# Shaping a nanobody against the toxin RelE

A phenylalanine on a helix near the N terminus stands out among the many glutamines, lysines and arginines of the site studied here. It belongs to the addiction module toxin RelE from the Microgenomates group, and the binder is a nanobody.

Target sequence: MVSQIRFTADSRKSFEKLRNKKLQSRITQALQKLSQNPLSGKKLQGRLKDTYSLRVWPYRVLYEFDNKKDIIITDIKHRKDVYR

Starting nanobody: EVQLVESGGGLVQPGRSLTLSCAASGFTFSDSTSGWYRQAPGKQRELVAAISDGDASYADSVKGRFTISRDNAKNSIYLQMNSLRPEDTALYYCARWGFDSSGLFKSVWGQGTQVTVSS

Folding the sequences together gives this model.
């Protein structure tokens, strides 16, 4: 089973603005693997307890699930900014 | 209907060259991130090269030997493979990732073309 992936408007802008094509390709490959194994990211704690983090060094791709098990990409942040 | 068709695979000797082609229908390569992946028997599929907005990136194992290019007029991407090695033997897939009209970020894959590098 392969989960569908959607971006919020903000996360889509973040992805398109990276302007580093190697990074975009690495993120795309990671999302491809995530669609096959949606729980492979790290579940976050605290105020982000419904959010998962997928590592694509030096960034984190933040995502949540909707009621239909779709993956919603909510943010792409540098690893040190995740809880901000 | 969205389709990707790869061609250009074959059996070649080490050190030789091949050019793979991928033609698209039902979407435009210029609007997406696309690339070439390969899968050797018993191994996971790996990214070989990707192209977006005319910028290209490569796996470390193929840098300097492989070149990805895009021809927007023919709606095709290509992989020029030089100095082929036996470890390049794999089924090569063309793939496209991008947003559809409903906002889904989706991949489209071809059926693959076999490249075998053997003496």
């Amino acid at each position: 089973m392969v989960s569908q992936i959607r971006f919020t408007a903000d996360s889509r802008k973040s992805f398109e603005k990276l302007r580093n094509k190697k990074l975009q390709s690495r993120i795309t490959q990671a999302l491809q693997k995530l669609s096959q194994n949606p729980l492979s990211g790290k579940k976050l704690q605290g105020r982000l307890k419904d959010t998962y983090s997928l590592r694509v060094w030096p960034y984190r791709v933040l995502y949540e699930f909707d009621n239909k098990k779709d993956i919603i990409i909510t943010d792409i942040k540098h690893r040190k900014d995740v809880y901000r | 209907e969205v389709q990707l068709v790869e061609s250009g695979g074959g059996l070649v000797q080490p050190g030789r060259s091949l050019t793979l082609s991928c033609a698209a229908s039902g979407f435009t390569f210029s609007d997406s991130t696309s690339g070439w992946y390969r899968q050797a028997p018993g191994k996971q599929r790996e990214l070989v090269a990707a192209i977006s907005d005319g910028d290209a990136s490569y796996a470390d194992s193929v840098k300097g030997r492989f070149t990805i290019s895009r021809d927007n007029a023919k709606n095709s991407i290509y992989l020029q493979m030089n100095s082929l090695r036996p470890e390049d033997t794999a089924l090569y897939y063309c793939a496209r990732w991008g947003f559809d009209s409903s906002g889904l970020f989706k991949s489209v894959w071809g059926q693959g073309t076999q490249v075998t590098v053997s003496s």

Every structure and effect on binding here is a computed estimate, plausible perhaps, but not measured. Numbering is sequential along each chain and follows no antibody scheme. Each mutant is built from and compared with the template, the best design so far. Residues belong to the nanobody unless marked as the target's.

## CDR1, CDR3 and the target's strands

The substitution p.Thr33Ile, in CDR1, is predicted to leave binding about the same. Isoleucine offers more nonpolar surface than threonine, but neither design can be placed reliably on the target, so there are no contacts to compare. The starting design remains the template.

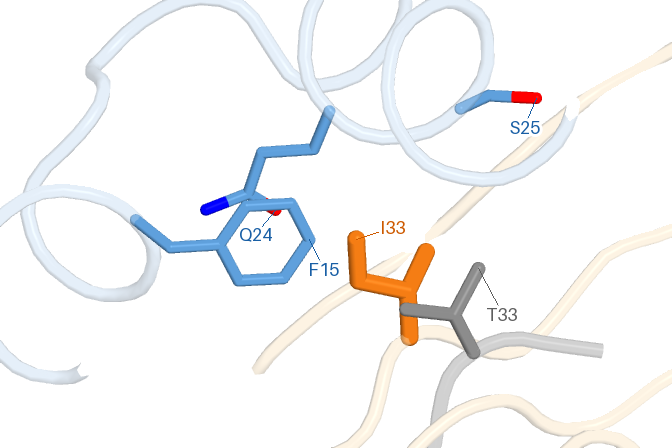
The p.Thr33Ile site with target Phe15, Gln24 and Ser25, showing the old side chain in gray, the new in orange and target residues in blue. Dashes in these pictures mark polar contacts in a single prediction; some don't hold up in repeat predictions, and the text doesn't count them.

The mutant p.Asp31Gly + p.Leu104Tyr is predicted to boost binding and becomes the template. A defined pose emerges, with Tyr104 of CDR3 lying against target strand residues Gln4 and Arg6, whose long side chains can suit an aromatic ring. Gly31 in CDR1 makes no lasting contact, although removing the aspartate may also contribute.

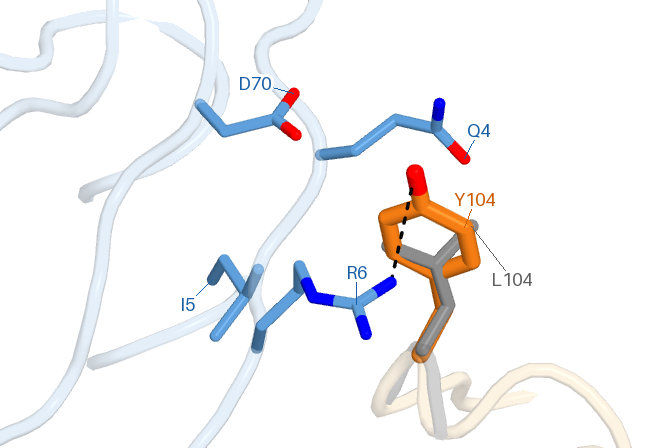
The p.Leu104Tyr site with target Gln4, Ile5, Arg6 and Asp70.

Combining p.Tyr104Thr + p.Ser107Leu in CDR3 is expected to diminish binding, and the template stands. The pose becomes uncertain. Threonine may be too short to cover target Gln4 and Arg6, or leucine may crowd a spot where serine only grazes target Thr28 and Gln32.

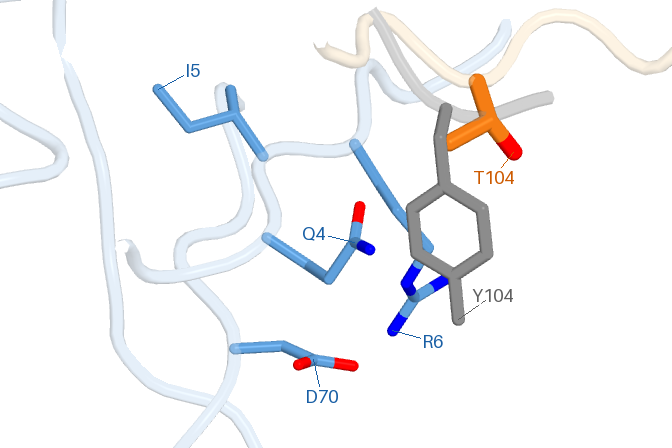
The p.Tyr104Thr site with target Gln4, Ile5, Arg6 and Asp70.

With p.Thr33Ile + p.Ser57Asp, the prediction is a boost in binding, and both substitutions are kept. The old residues only brush the target, whereas Ile33 rests on target Phe15, Gln24, Ser25 and Thr28. Asp57 in CDR2 meets target Lys22 and Arg26, which complement its negative charge. Either may help, and isoleucine perhaps needs an established pose to be useful.

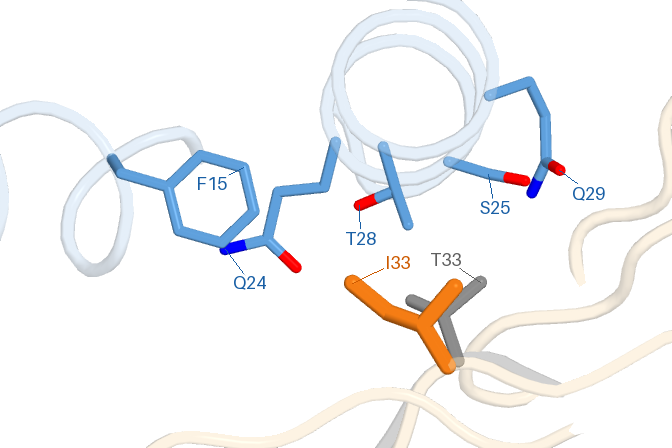
The p.Thr33Ile site with target Phe15, Gln24, Ser25 and Thr28, the old binder overlaid on the new pose.

The pair p.Ala56Glu + p.Tyr104Leu is predicted to diminish binding and is dropped. Glu56 in CDR2, like alanine, scarcely reaches target Lys22. Leu104 still covers target Gln4 and Arg6 but cannot make tyrosine's hydrogen bond to target Asp70, a plausible cost. Elsewhere, Phe105 gains packing on target Ile5, while Ile33 loses target Phe15.

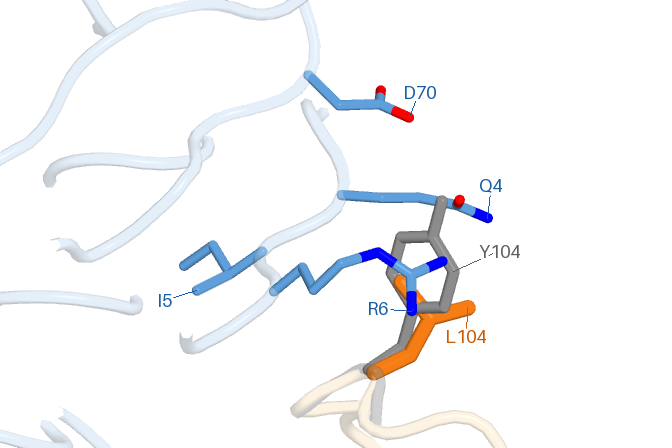
The p.Tyr104Leu site with target Gln4, Ile5, Arg6 and Asp70.

The CDR3 mutant p.Phe99His + p.Phe105Arg sharply diminishes predicted binding. In the template, which is retained, Phe99 contacts target Phe7, Arg12 and Phe15. Phe105 nestles among target Phe7, Phe15, Thr28 and Leu31, with a backbone hydrogen bond to target Ile5. The mutant has no dependable pose, probably because polar and charged groups suit this largely hydrophobic patch poorly.

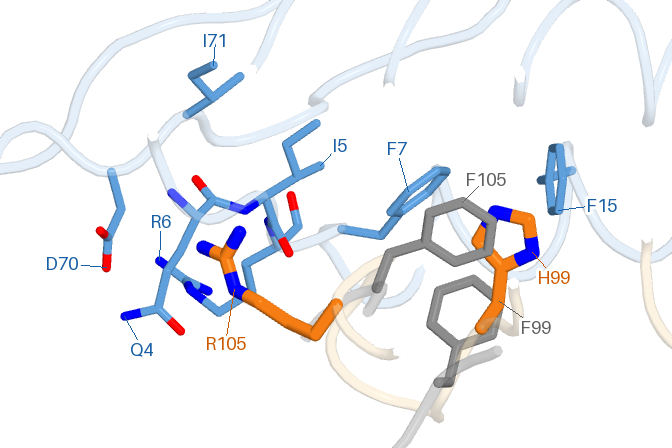
The p.Phe99His + p.Phe105Arg mutant overlaid on the earlier pose, with target residues including Ile5, Phe7 and Phe15.

## CDR2 and the target's helix

Introducing p.Ala50Asp + p.Asp100Trp is predicted to diminish binding greatly, so neither is kept. No reliable pose remains. Ala50 in CDR2 lies just within reach of target Ser25 and Gln29, where a carboxylate might be costly to bury. Asp100 in CDR3 has no stable contact, but tryptophan could disturb its loop.

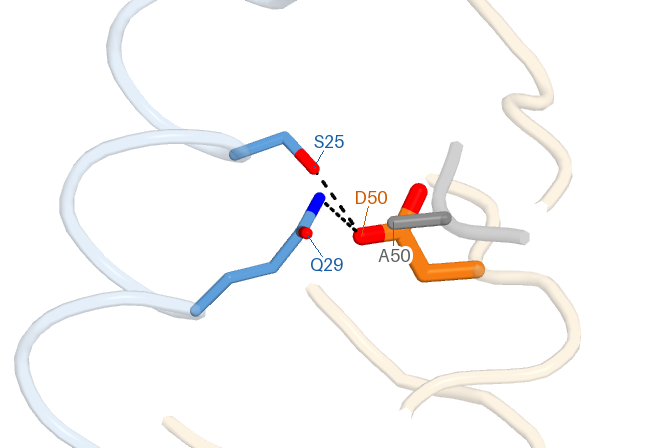
The p.Ala50Asp site with target Ser25 and Gln29.

For p.Ala56Ser, predicted binding is essentially unchanged, and the template stays. Alanine's faint contact with target Lys22 disappears, while neighboring Asp55 gains a hydrogen bond to that lysine's backbone. The added hydroxyl itself finds no steady partner on the target.

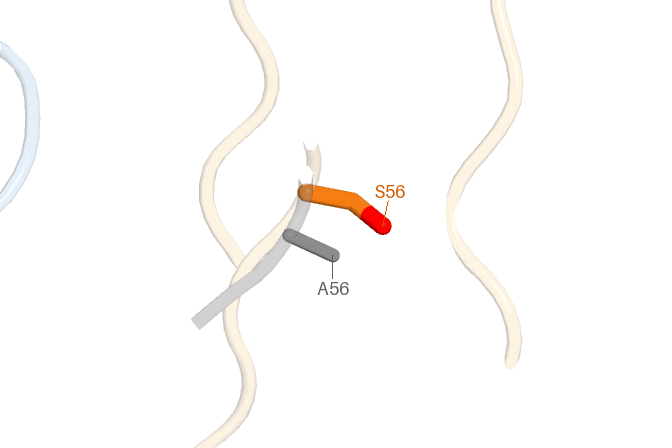
The p.Ala56Ser site, with no target residue near enough to draw.

The substitution p.Asp55Gly is predicted to boost binding and joins the template. Glycine gives up aspartate's contacts with target Lys21 and Lys22, yet target Lys22 gains a salt bridge to Asp57 and a hydrogen bond to the Ala56 backbone. Trp97 also reaches target Gln29, though Ile33 loses target Phe15. Glycine's flexibility may let CDR2 position its other residues better.

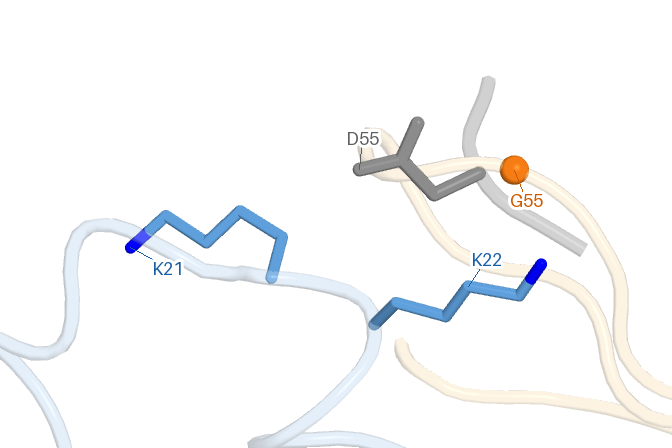
The p.Asp55Gly site with target Lys21 and Lys22.

## The three loops across helix and strands

The mutant p.Ile33Thr + p.Tyr104Leu is predicted to diminish binding severely and is set aside. Thr33 lacks isoleucine's packing on target Gln24, Ser25 and Thr28, and Leu104 keeps its packing but lacks the bond to target Asp70. Framework Tyr37 also loses target Gln29 and Gln32, suggesting a wider loosening along the helix.

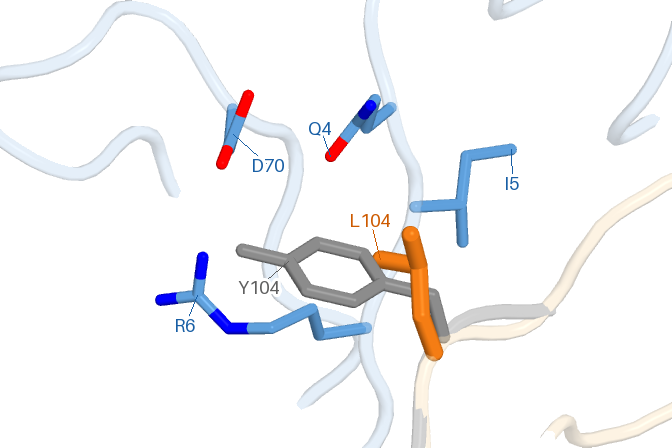
The p.Tyr104Leu site with target Gln4, Ile5, Arg6 and Asp70.

With p.Ser102Asp + p.Tyr104Glu, computed binding is greatly diminished, and the template holds. The pose is no longer well defined. Ser102 has no steady contact to lose, but Glu104 removes the ring that covers target Gln4 and Arg6. The added negative charges in CDR3 may also repel target Asp70.

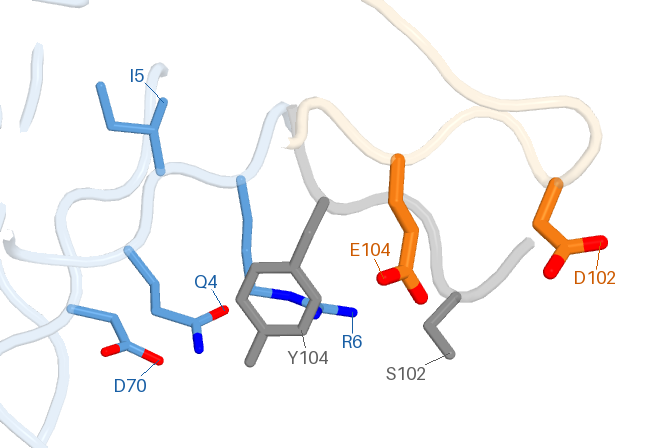
The p.Ser102Asp + p.Tyr104Glu sites with target Gln4, Ile5, Arg6 and Asp70.

In CDR1, p.Ser32Tyr is expected to diminish binding sharply and is not kept. Neither residue contacts the target steadily, so direct contacts do not explain the result. Ala50 loses target Gln29, and Asp57 loses its salt bridge to target Lys22 and its packing on target Arg26. The bulky ring may shift the loops.

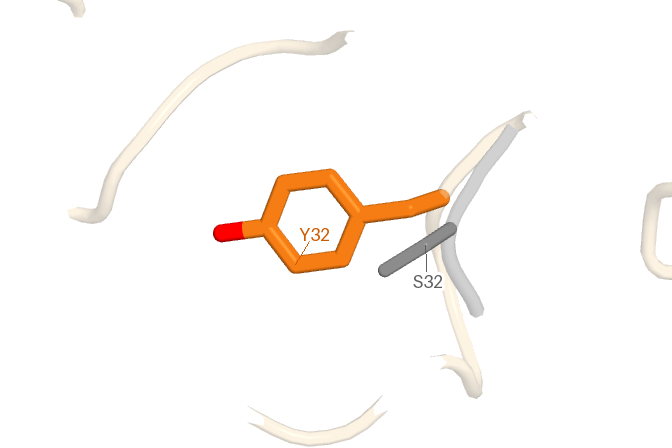
The p.Ser32Tyr site, with the old binder overlaid on the new pose and no target residue near enough to draw.

Together, p.Ile33Thr + p.Asp57Thr are predicted to diminish binding greatly, leaving the template in place. Thr33 retains only target Thr28, and neutral Thr57 forfeits both the salt bridge to target Lys22 and contact with target Arg26. Tyr37 and Ala50 lose helix contacts in both mutants that restore Thr33, hinting that isoleucine helps seat this face.

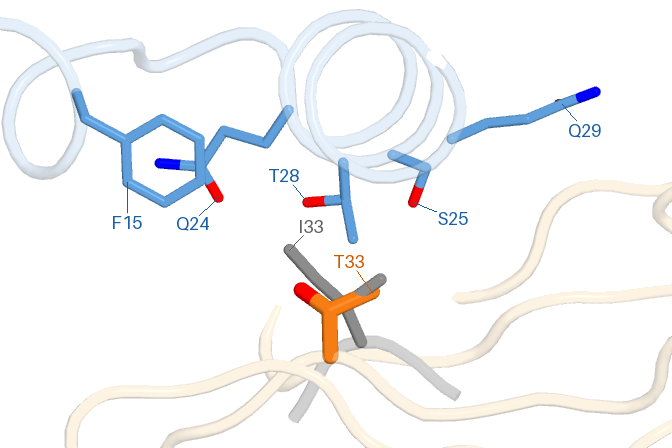
The p.Ile33Thr site with target Phe15, Gln24, Ser25, Thr28 and Gln29.

On its own, p.Phe105Ile severely diminishes predicted binding and is rejected. Phe105 fits among target Ile5, Phe7, Phe15, Thr28 and Leu31, whereas the mutant cannot be placed with confidence. Hydrophobicity alone seems insufficient: the broad ring probably fills the patch while holding the backbone against target Ile5.

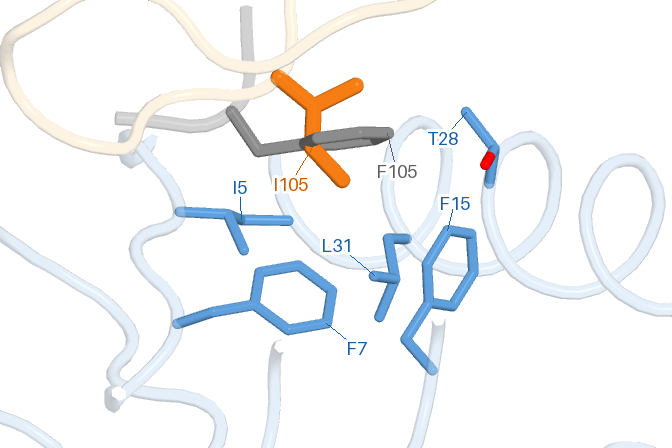
The p.Phe105Ile site with target Ile5, Phe7, Phe15, Thr28 and Leu31.

The CDR2 substitution p.Gly54Trp is predicted to diminish binding steeply, so glycine stays. Glycine only skims target Lys21 and Lys22, while tryptophan lies against target Arg19 and Lys21. However, Ile33 loses target Ser25, Ala50 loses target Gln29, and Tyr37 shifts its packing from target Gln32 to target Gln29. The new contacts apparently come at the expense of the overall fit.

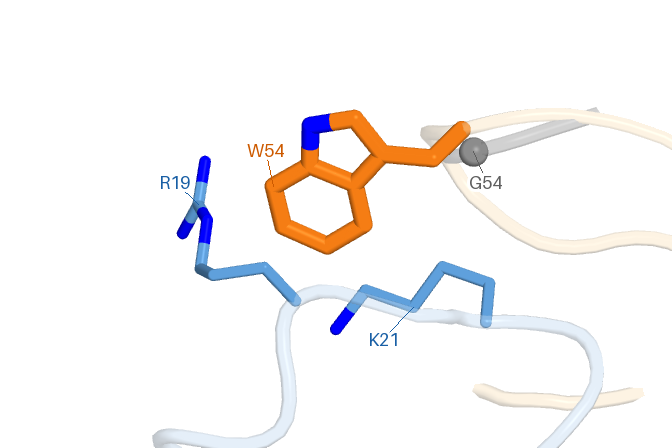
The p.Gly54Trp site with target Arg19 and Lys21, the old binder overlaid on the new pose.

At the same position, p.Gly54Ala also greatly diminishes modelled binding and is discarded. Alanine touches target Lys21, and Ile33 trades target Ser25 for target Phe15, but Ala50 loses target Gln29 and Ala56 its bond to target Lys22. Since even a methyl group is costly, the loop may need a backbone shape that favors glycine.

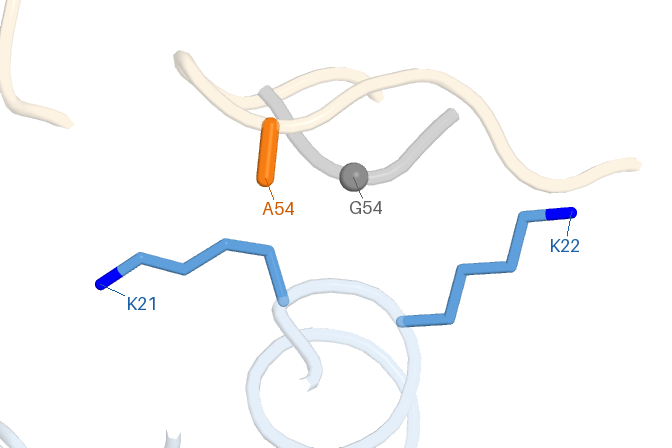
The p.Gly54Ala site with target Lys21 and Lys22.

## CDR3 and its surroundings

The mutant p.Phe99Ile is predicted to diminish binding sharply and is not adopted. Isoleucine still contacts target Phe7, Arg12 and Phe15, and Gly103 gains a backbone hydrogen bond to target Phe7. Yet Ile33 loses target Gln24, and Tyr37 loses target Gln29 and Gln32. Replacing the flat ring with a branched chain may tilt the nanobody away from the helix.

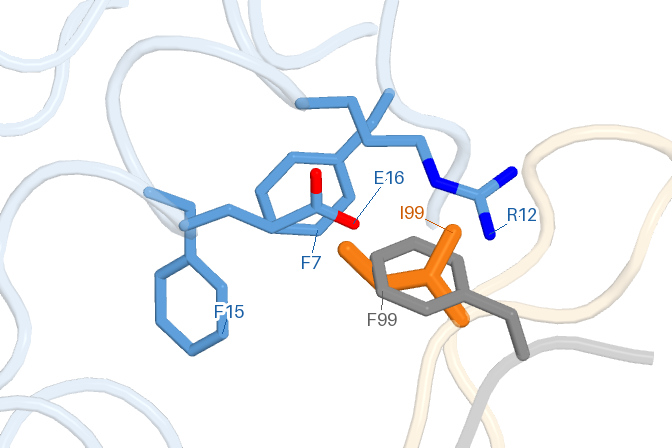
The p.Phe99Ile site with target Phe7, Arg12, Phe15 and Glu16.

For p.Ser107Pro, the predicted effect is a boost in binding, and proline enters the template. Serine's glancing contact with target Gln32 vanishes, but framework Gln44 now meets target Gln36, and the Arg45 backbone hydrogen-bonds to target Gln32 and Gln36. In exchange, Asp57 loses target Arg26, and Trp97 loses target Gln29 and its hydrogen bond to target Gln32. Proline may stiffen CDR3 in a shape that brings the framework closer.

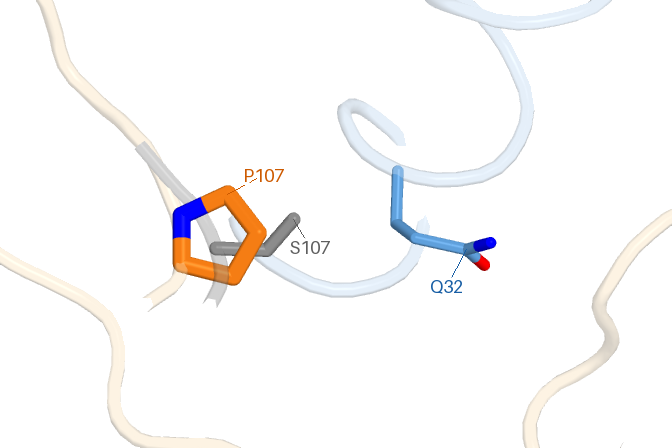
The p.Ser107Pro site with target Gln32.

The pair p.Ser52Arg + p.Phe99His is expected to diminish binding greatly and is dropped. Arg52 in CDR2 presses on target Lys21 and Lys22, which serine only brushes, bringing like charges together. Ala56 and Asp57 lose their bonds to target Lys22. His99 keeps target Arg12 but loses target Phe7, Phe15 and Glu16, so either substitution could be responsible.

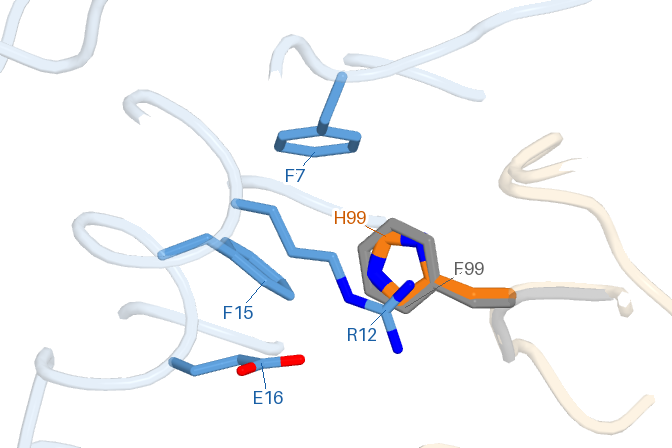
The p.Phe99His site with target Phe7, Arg12, Phe15 and Glu16.

## The whole interface

The best design carries p.Asp31Gly + p.Thr33Ile + p.Asp55Gly + p.Ser57Asp + p.Leu104Tyr + p.Ser107Pro. It is predicted to bind far better than the starting nanobody, with a confidently modelled interface.

Final nanobody: EVQLVESGGGLVQPGRSLTLSCAASGFTFSGSISGWYRQAPGKQRELVAAISDGGADYADSVKGRFTISRDNAKNSIYLQMNSLRPEDTALYYCARWGFDSSGYFKPVWGQGTQVTVSS

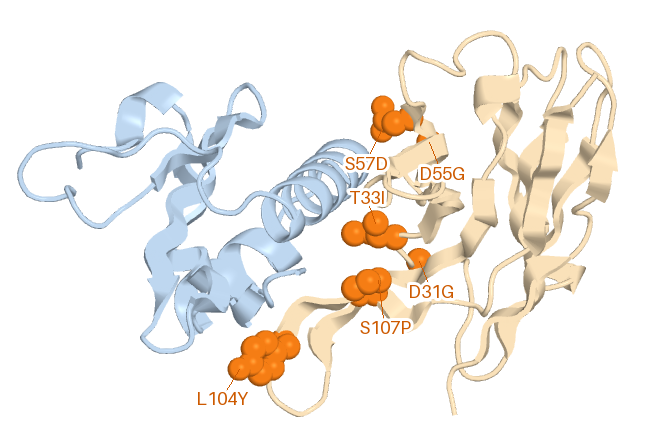
The final complex, with the target in pale blue, the binder in pale orange and side chains that differ from the start as orange spheres.

The predictions favor a binder that covers the patch around target Phe7 and Phe15 with phenylalanines at 99 and 105, where even isoleucine is a poor replacement. They also favor tyrosine at 104 to span target Gln4, Arg6 and Asp70, isoleucine at 33 against the helix, and aspartate at 57 beside target Lys22, although these preferences rest on paired substitutions. Tyr37, Gln44, Arg45, Leu47, Ala50 and Trp97 extend the interface along target Gln29, Gln32 and Gln36.

Loop shape appears to matter too, since glycines at 54 and 55 and proline at 107 are favored with little direct contact. The predictions argue against side chains at 54 and tyrosine at 32 and, less certainly, against polar replacements at 99 and 105, acids at 50 or 104, and arginine at 52 facing the target's lysines.